# Mutating a minibinder against a bacterial four helix bundle protein

The target was a four helix bundle protein from bacteria, possibly one domain of a larger chain. Its binding site combined a helical surface of hydrophobic and charged residues with a loop bearing aromatic side chains.

Target sequence: MRQGTGDRFQVDSFWSWQGLGEWIQLGMAGFEELDVWKRSVELSAEVYRSLANCRDFGFKDQITRSGLSIPSNIAEGYERQTIPDRIKFLDYARGSSGEFRTQALVGVKAGLLPAELADSWINESKQLSAMIQGLIRSLRSR

Starting minibinder, 66 residues: DLLDWISGKDDKLFAVGSFVFLEYKKQNGEELTEEELERIVKRLEKNPKNKGSAEFFKEKLKEVKQ

A script chose the mutations, and each candidate was built from the running best and compared with it. All structures and outcomes here were computed, not measured in a lab.

## Candidate 1: K12F

Lys12, on the binder's second helix, formed a salt bridge with the target's Glu76. In the K12F mutant, predicted binding was diminished. The phenylalanine lay against target residues Ala75, Glu76 and Glu79, and binder residues Phe56 and Lys60 reached the target's Trp17. A nonpolar ring was probably a poor substitute for a positive charge beside these glutamates.

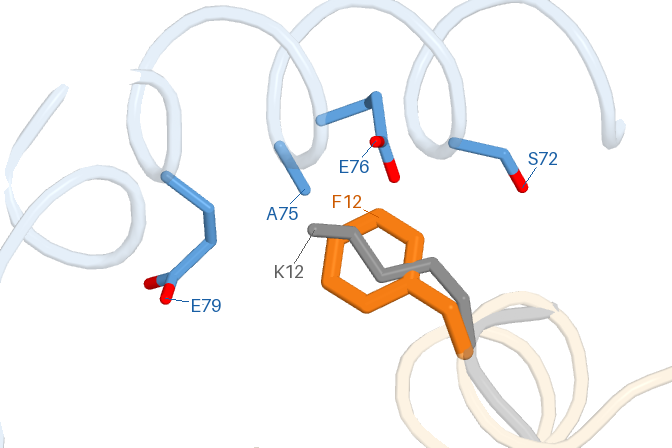
K12F, with the old side chain in gray, the new one in orange, and target residues Ser72, Ala75, Glu76 and Glu79 in blue. The close-ups each come from a single predicted structure, whose polar contacts are dashed; only those that persist from model to model count as bonds in the text.

## Candidate 2: V20F

Further along the binder's second helix, Val20 nestled among the target's Val41, Ser44, Ala45, Tyr48 and Leu68. The V20F variant's computed binding was far weaker than that of the running best. It could not be placed reliably on the target, which suggested that this mostly hydrophobic pocket had no room for a ring.

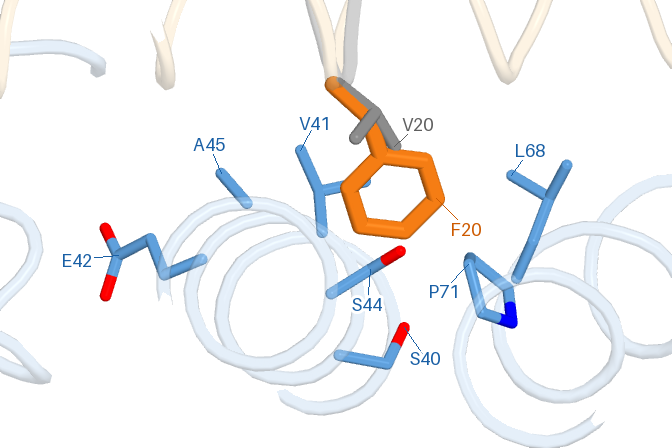
V20F laid onto the earlier design's pose, among target residues including Val41, Ser44, Ala45 and Leu68.

## Candidate 3: F19D

Next door on the binder, Phe19 rested against the target's Trp15 and Trp37. As for F19D, it was predicted to bind far more loosely, and no trustworthy arrangement of the complex emerged. Aspartate is short, charged and costly to remove from water, so it probably could not replace an aromatic ring against tryptophans.

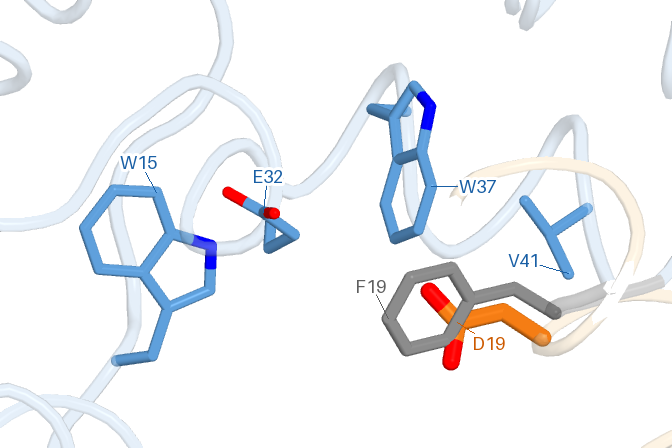
F19D with target residues Trp15, Glu32, Trp37 and Val41.

## Candidate 4: V20A

V20A trimmed the binder's valine to an alanine in the pocket between the target's Val41 and Leu68. It hurt predicted binding badly, leaving the binder's position uncertain. Alanine presumably left the pocket underfilled. Together with V20F, this pointed to a narrow tolerance for size.

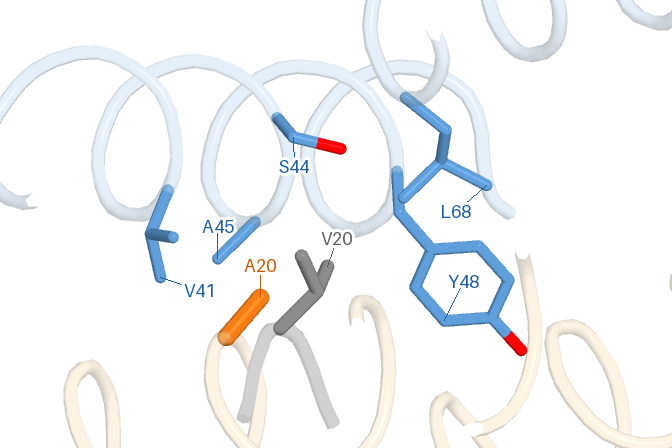
V20A with target residues Val41, Ser44, Ala45, Tyr48 and Leu68.

## Candidate 5: A15R

Ala15, also on the binder's second helix, had no consistent contact with the target. The A15R mutant showed enhanced binding in the prediction and became the running best.

The arginine lay against the target's Phe31 and formed a salt bridge with its Glu79, and the binder shifted position. Arginine's long hydrocarbon stem and charged tip apparently let it use a patch beyond alanine's reach.

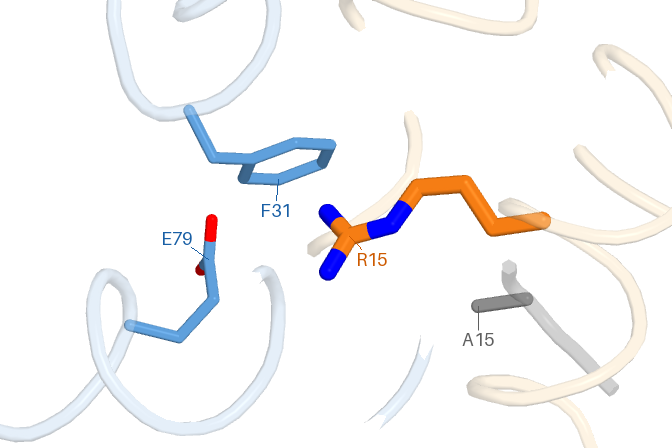
A15R with target residues Phe31 and Glu79.

## Candidate 6: R15A/S53A

This pair removed the binder's new arginine from beside the target's Phe31 and Glu79, and changed Ser53, on the binder's fourth helix, which grazed the target's Glu32. Modelled binding was far weaker than that of the running best.

Ala15 held no lasting contact, Ala53 only brushed the target's Met28, and the binder's Trp5 picked up the target's Thr64. Undoing A15R likely explained part of the drop, but S53A was never tried alone on this running best.

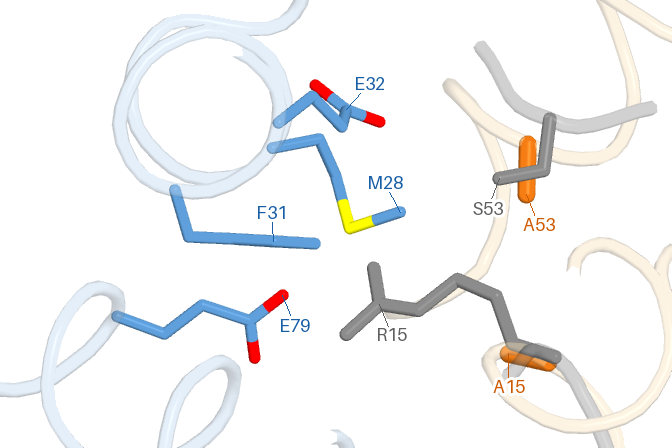
R15A/S53A with target residues Met28, Phe31, Glu32 and Glu79.

## Candidate 7: L2F

On the binder's first helix, Leu2 leaned on the target's Tyr48. With L2F, the binder was expected to hold the target more loosely. Phe2 kept the Tyr48 contact and added a backbone hydrogen bond to it, so the contacts did not explain the loss.

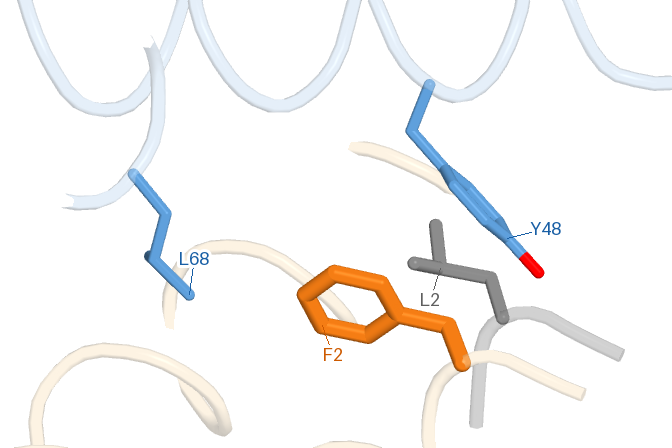
L2F with target residues Tyr48 and Leu68.

## Candidate 8: R15L

R15L put an uncharged side chain where the binder's arginine met the target's Phe31 and Glu79. It left predicted binding about the same, and the running best kept arginine.

Leucine made no salt bridge and only skimmed Phe31, while the binder's Trp5 gained the target's Thr64. The salt bridge therefore seemed dispensable. Having more bulk than alanine near Phe31 may have mattered more than charge.

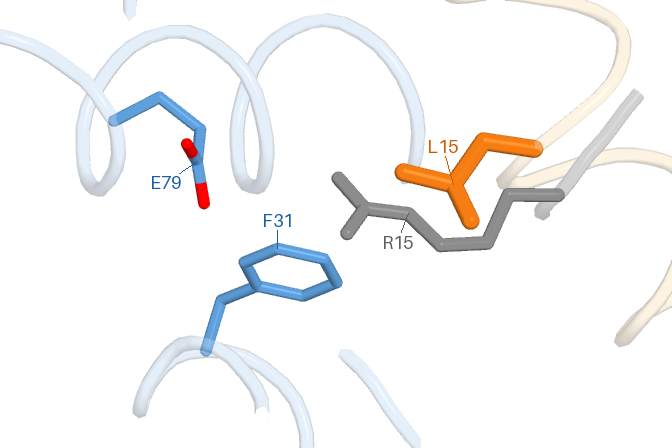
R15L with target residues Phe31 and Glu79.

## Candidate 9: V20Y/N28Q

Two positions on the binder's second helix changed together: Val20, then surrounded by the target's Val41, Ser44, Ala45 and Tyr48, and Asn28, which touched the target's Arg49. The double mutant's computed binding was greatly diminished, with no dependable placement on the target. Crowding by tyrosine would fit the V20F result, although the effect of N28Q could not be separated out.

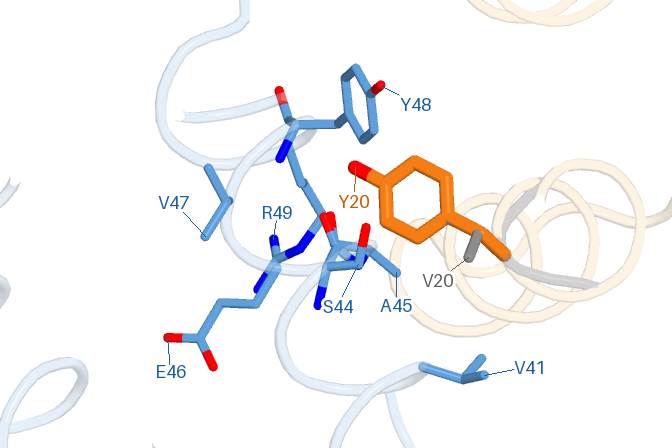
V20Y laid onto the earlier design's pose, among target residues including Val41, Ser44, Ala45 and Tyr48.

## Candidate 10: N28D

N28D put a negative charge where the binder's neutral Asn28 lay against the target's Arg49. This variant's predicted binding was weaker than that of the running best.

Aspartate hardly reached Arg49 and formed no salt bridge. The binder's Gln27 also lost the target's Ala45, though its Trp5 gained the target's Thr64. The new charge may have favored water over this part of the interface.

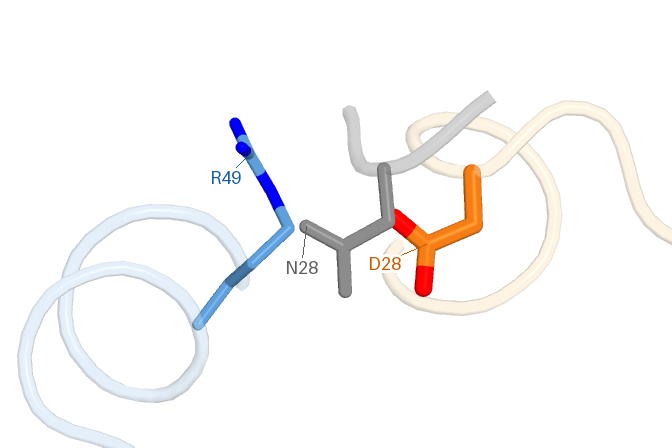
N28D with target residue Arg49.

## Candidate 11: L13M

Leu13, on the binder's second helix, sat against the target's Leu68. With L13M, the binder was predicted to bind more tightly, and the mutation joined A15R in the running best.

Methionine contacted the target's Ser72. The binder's first helix also traded contacts: Trp5 reached the target's Lys60, and Ile6 replaced Leu2 against the target's Tyr48. A flexible, unbranched side chain may have let both helices settle more comfortably.

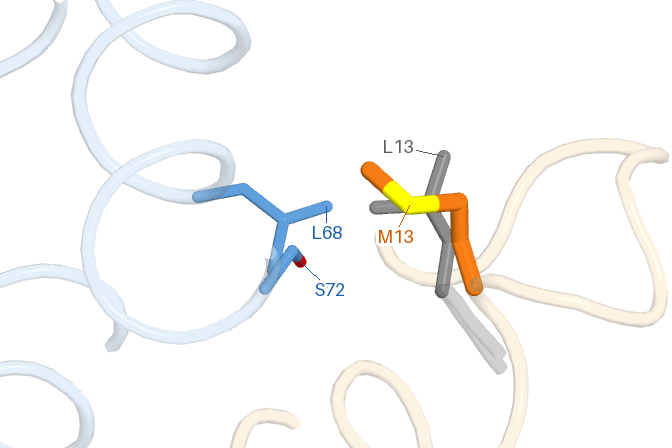
L13M with target residues Leu68 and Ser72.

## Candidate 12: L2F

L2F returned in a new setting, since the binder's Leu2 no longer had a regular partner on the target. It hurt modelled binding here too.

Phe2 met the target's Tyr48, with a backbone hydrogen bond, and the binder shifted. Its Trp5 left target residues Tyr48 and Lys60 for Asp61, Arg65 and Leu68, and its Ile6 lost Tyr48. In this setting, the ring may have displaced a more favorable arrangement.

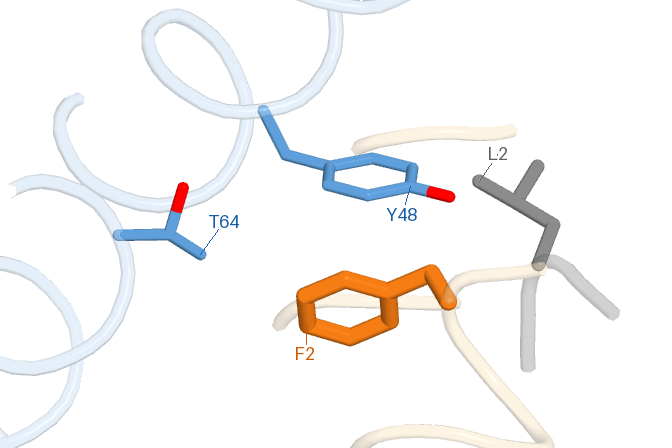
L2F with target residues Tyr48 and Thr64.

## Candidate 13: G17Y

Gly17, on the binder's second helix, made only glancing contact with the target's Leu68. In the G17Y mutant, predicted binding fell sharply.

Tyrosine pressed against Leu68 and the binder moved. Some contacts formed elsewhere, but the binder's Trp5 and Ile6 lost the target's Lys60 and Tyr48, respectively. Glycine probably allowed a close approach that a large ring obstructed.

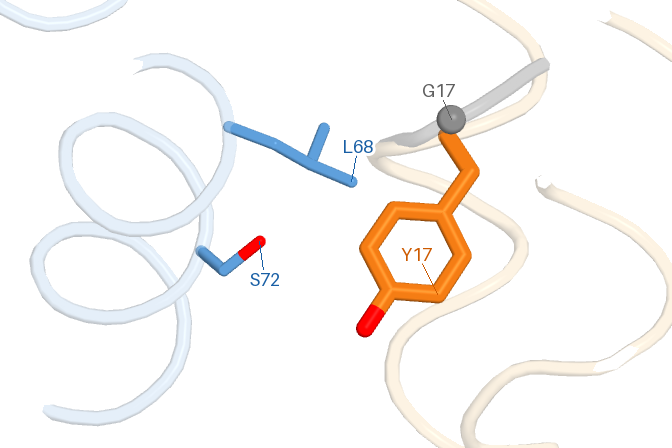
G17Y with target residues Leu68 and Ser72.

## Candidate 14: F19D

By now the binder's Phe19 lay against the target's Trp17 and Trp37. The F19D variant's computed binding was far weaker than that of the running best, and again the complex had no reliable arrangement. One tryptophan partner had changed, but the patch still appeared to need a hydrophobic side chain.

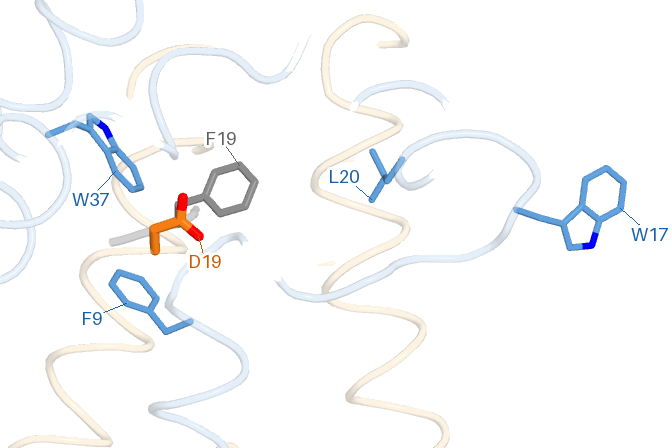
F19D with target residues Phe9, Trp17, Leu20 and Trp37.

## Candidate 15: K12F/R15A

This pair removed two positive charges from the binder: Lys12, now near the target's similarly charged Arg80, and Arg15, still engaged with the target's Phe31 and Glu79. The resulting binder was predicted to bind more loosely.

Phe12 met target residues Ala75, Glu76 and Glu79, Ala15 found no stable partner, and the first-helix contacts gained with L13M disappeared. Both residues had been disfavored in earlier comparisons, so either could have contributed.

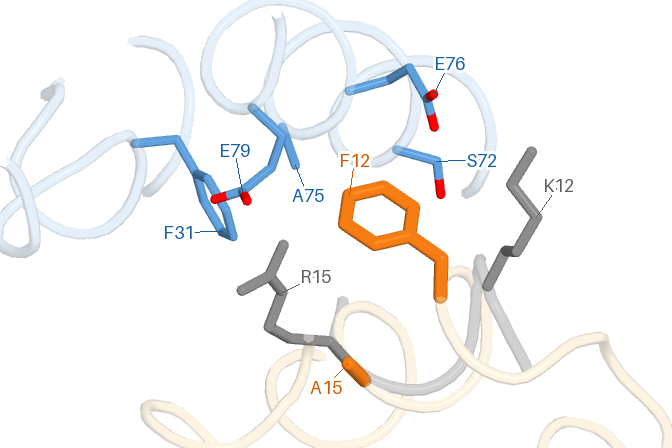
K12F/R15A with target residues Phe31, Ser72, Ala75, Glu76 and Glu79.

## Candidate 16: K60L/V64L

On the binder's fourth helix, neither Lys60 nor Val64 consistently touched the target. Changing both to leucine helped predicted binding, and both mutations entered the running best.

Leu60 rested on the target's Phe14, while Leu64 made no persistent contact. Binder residues Leu22 and Lys26 gained the target's Trp15, and Phe56 gained its Trp23, although the binder's Met13 lost the target's Ser72. More hydrophobic cover for these aromatics was a plausible reason, but neither mutation was tested alone.

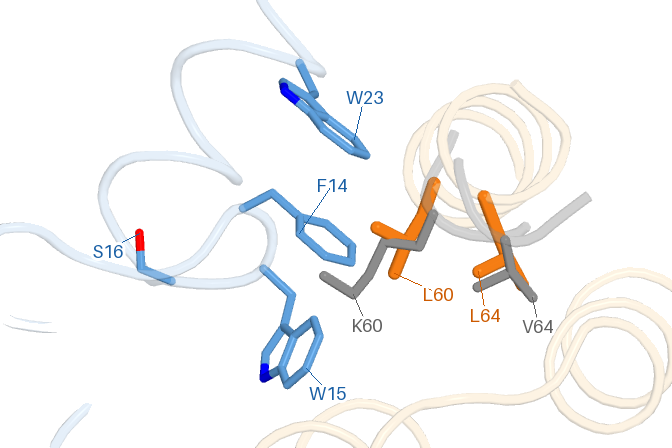
K60L/V64L with target residues Phe14, Trp15, Ser16 and Trp23.

## Candidate 17: W5F

Trp5, on the binder's first helix, spanned the target's Tyr48, Ala52 and Lys60. For the W5F mutant, modelled binding was diminished, so tryptophan stayed.

Phenylalanine kept Tyr48 and Lys60 but missed Ala52. Elsewhere, the binder's Asn28 lost a hydrogen bond to the target's Arg49, while its Glu31 gained a salt bridge to the target's Arg8. The smaller ring probably covered its patch less well.

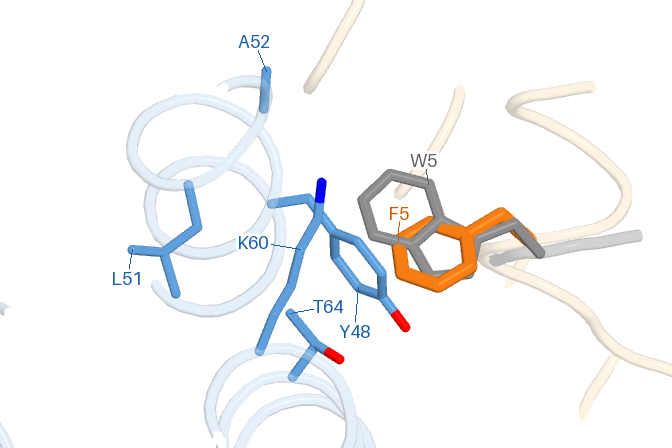
W5F with target residues Tyr48, Leu51, Ala52, Lys60 and Thr64.

## Candidate 18: N28S

The binder's Asn28 both touched and hydrogen-bonded to the target's Arg49. The N28S variant's predicted binding was on par with that of the running best, which kept asparagine.

Serine stayed against Arg49 without the hydrogen bond. Meanwhile, the binder's Lys26 reached the target's Val11, and its Glu31 formed a salt bridge with the target's Arg8. Perhaps the hydrogen bond mattered little, or these gains offset it.

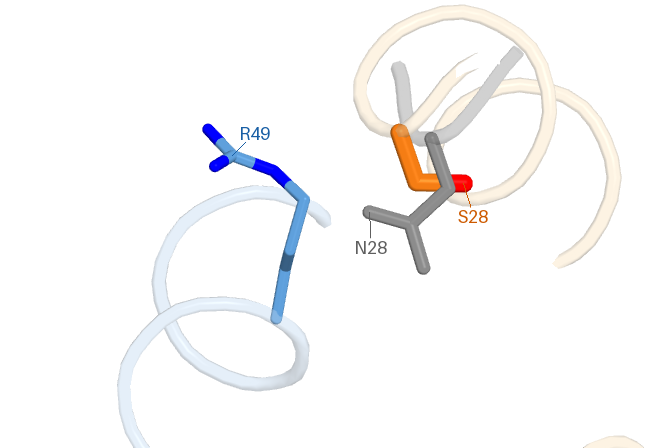
N28S with target residue Arg49.

## The overall best: L13M/A15R/K60L/V64L

Candidate 16 was the overall best, with a confidently modelled interface and far better predicted binding than the starting design.

Its sequence: DLLDWISGKDDKMFRVGSFVFLEYKKQNGEELTEEELERIVKRLEKNPKNKGSAEFFKELLKELKQ

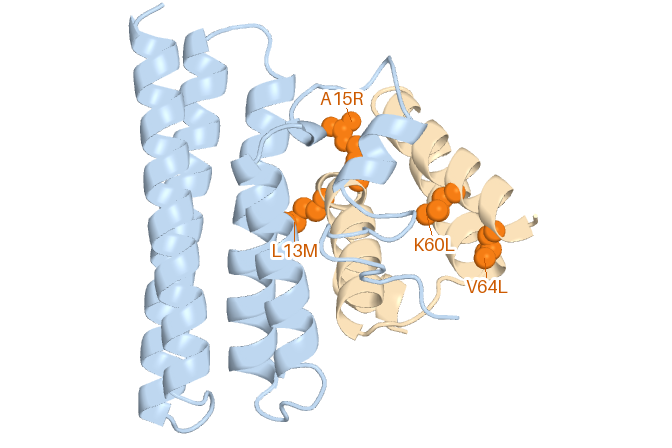
The whole final complex, with the target in pale blue, the binder in pale orange, and side chains that differ from the start as orange spheres.

## What this target wants from a binder

The predictions favored an interface carried by the binder's second helix. Position 20 preferred a valine-sized hydrophobic side chain in the pocket lined by the target's Val41, Ala45 and Leu68. Position 19 favored an aromatic ring over aspartate beside the target's Trp37, and position 17 favored glycine over tyrosine. The binder's Val16, Tyr24 and Gln27 also made contacts but were never varied.

Around that core, the predictions favored flexible methionine at binder position 13, arginine or leucine at 15 near the target's Phe31, and neutral, polar asparagine or serine at 28 beside the target's Arg49. On the flanking helices, they favored tryptophan's broad ring at 5 and the leucine pair at 60 and 64, with Leu60 meeting the target's aromatic loop.

The changes to avoid, by these predictions, were above all a ring or an alanine at binder position 20, a negative charge at 19 and bulk at 17. Phenylalanine at 2, 5 or 12, alanine at 15 and aspartate at 28 were also disfavored.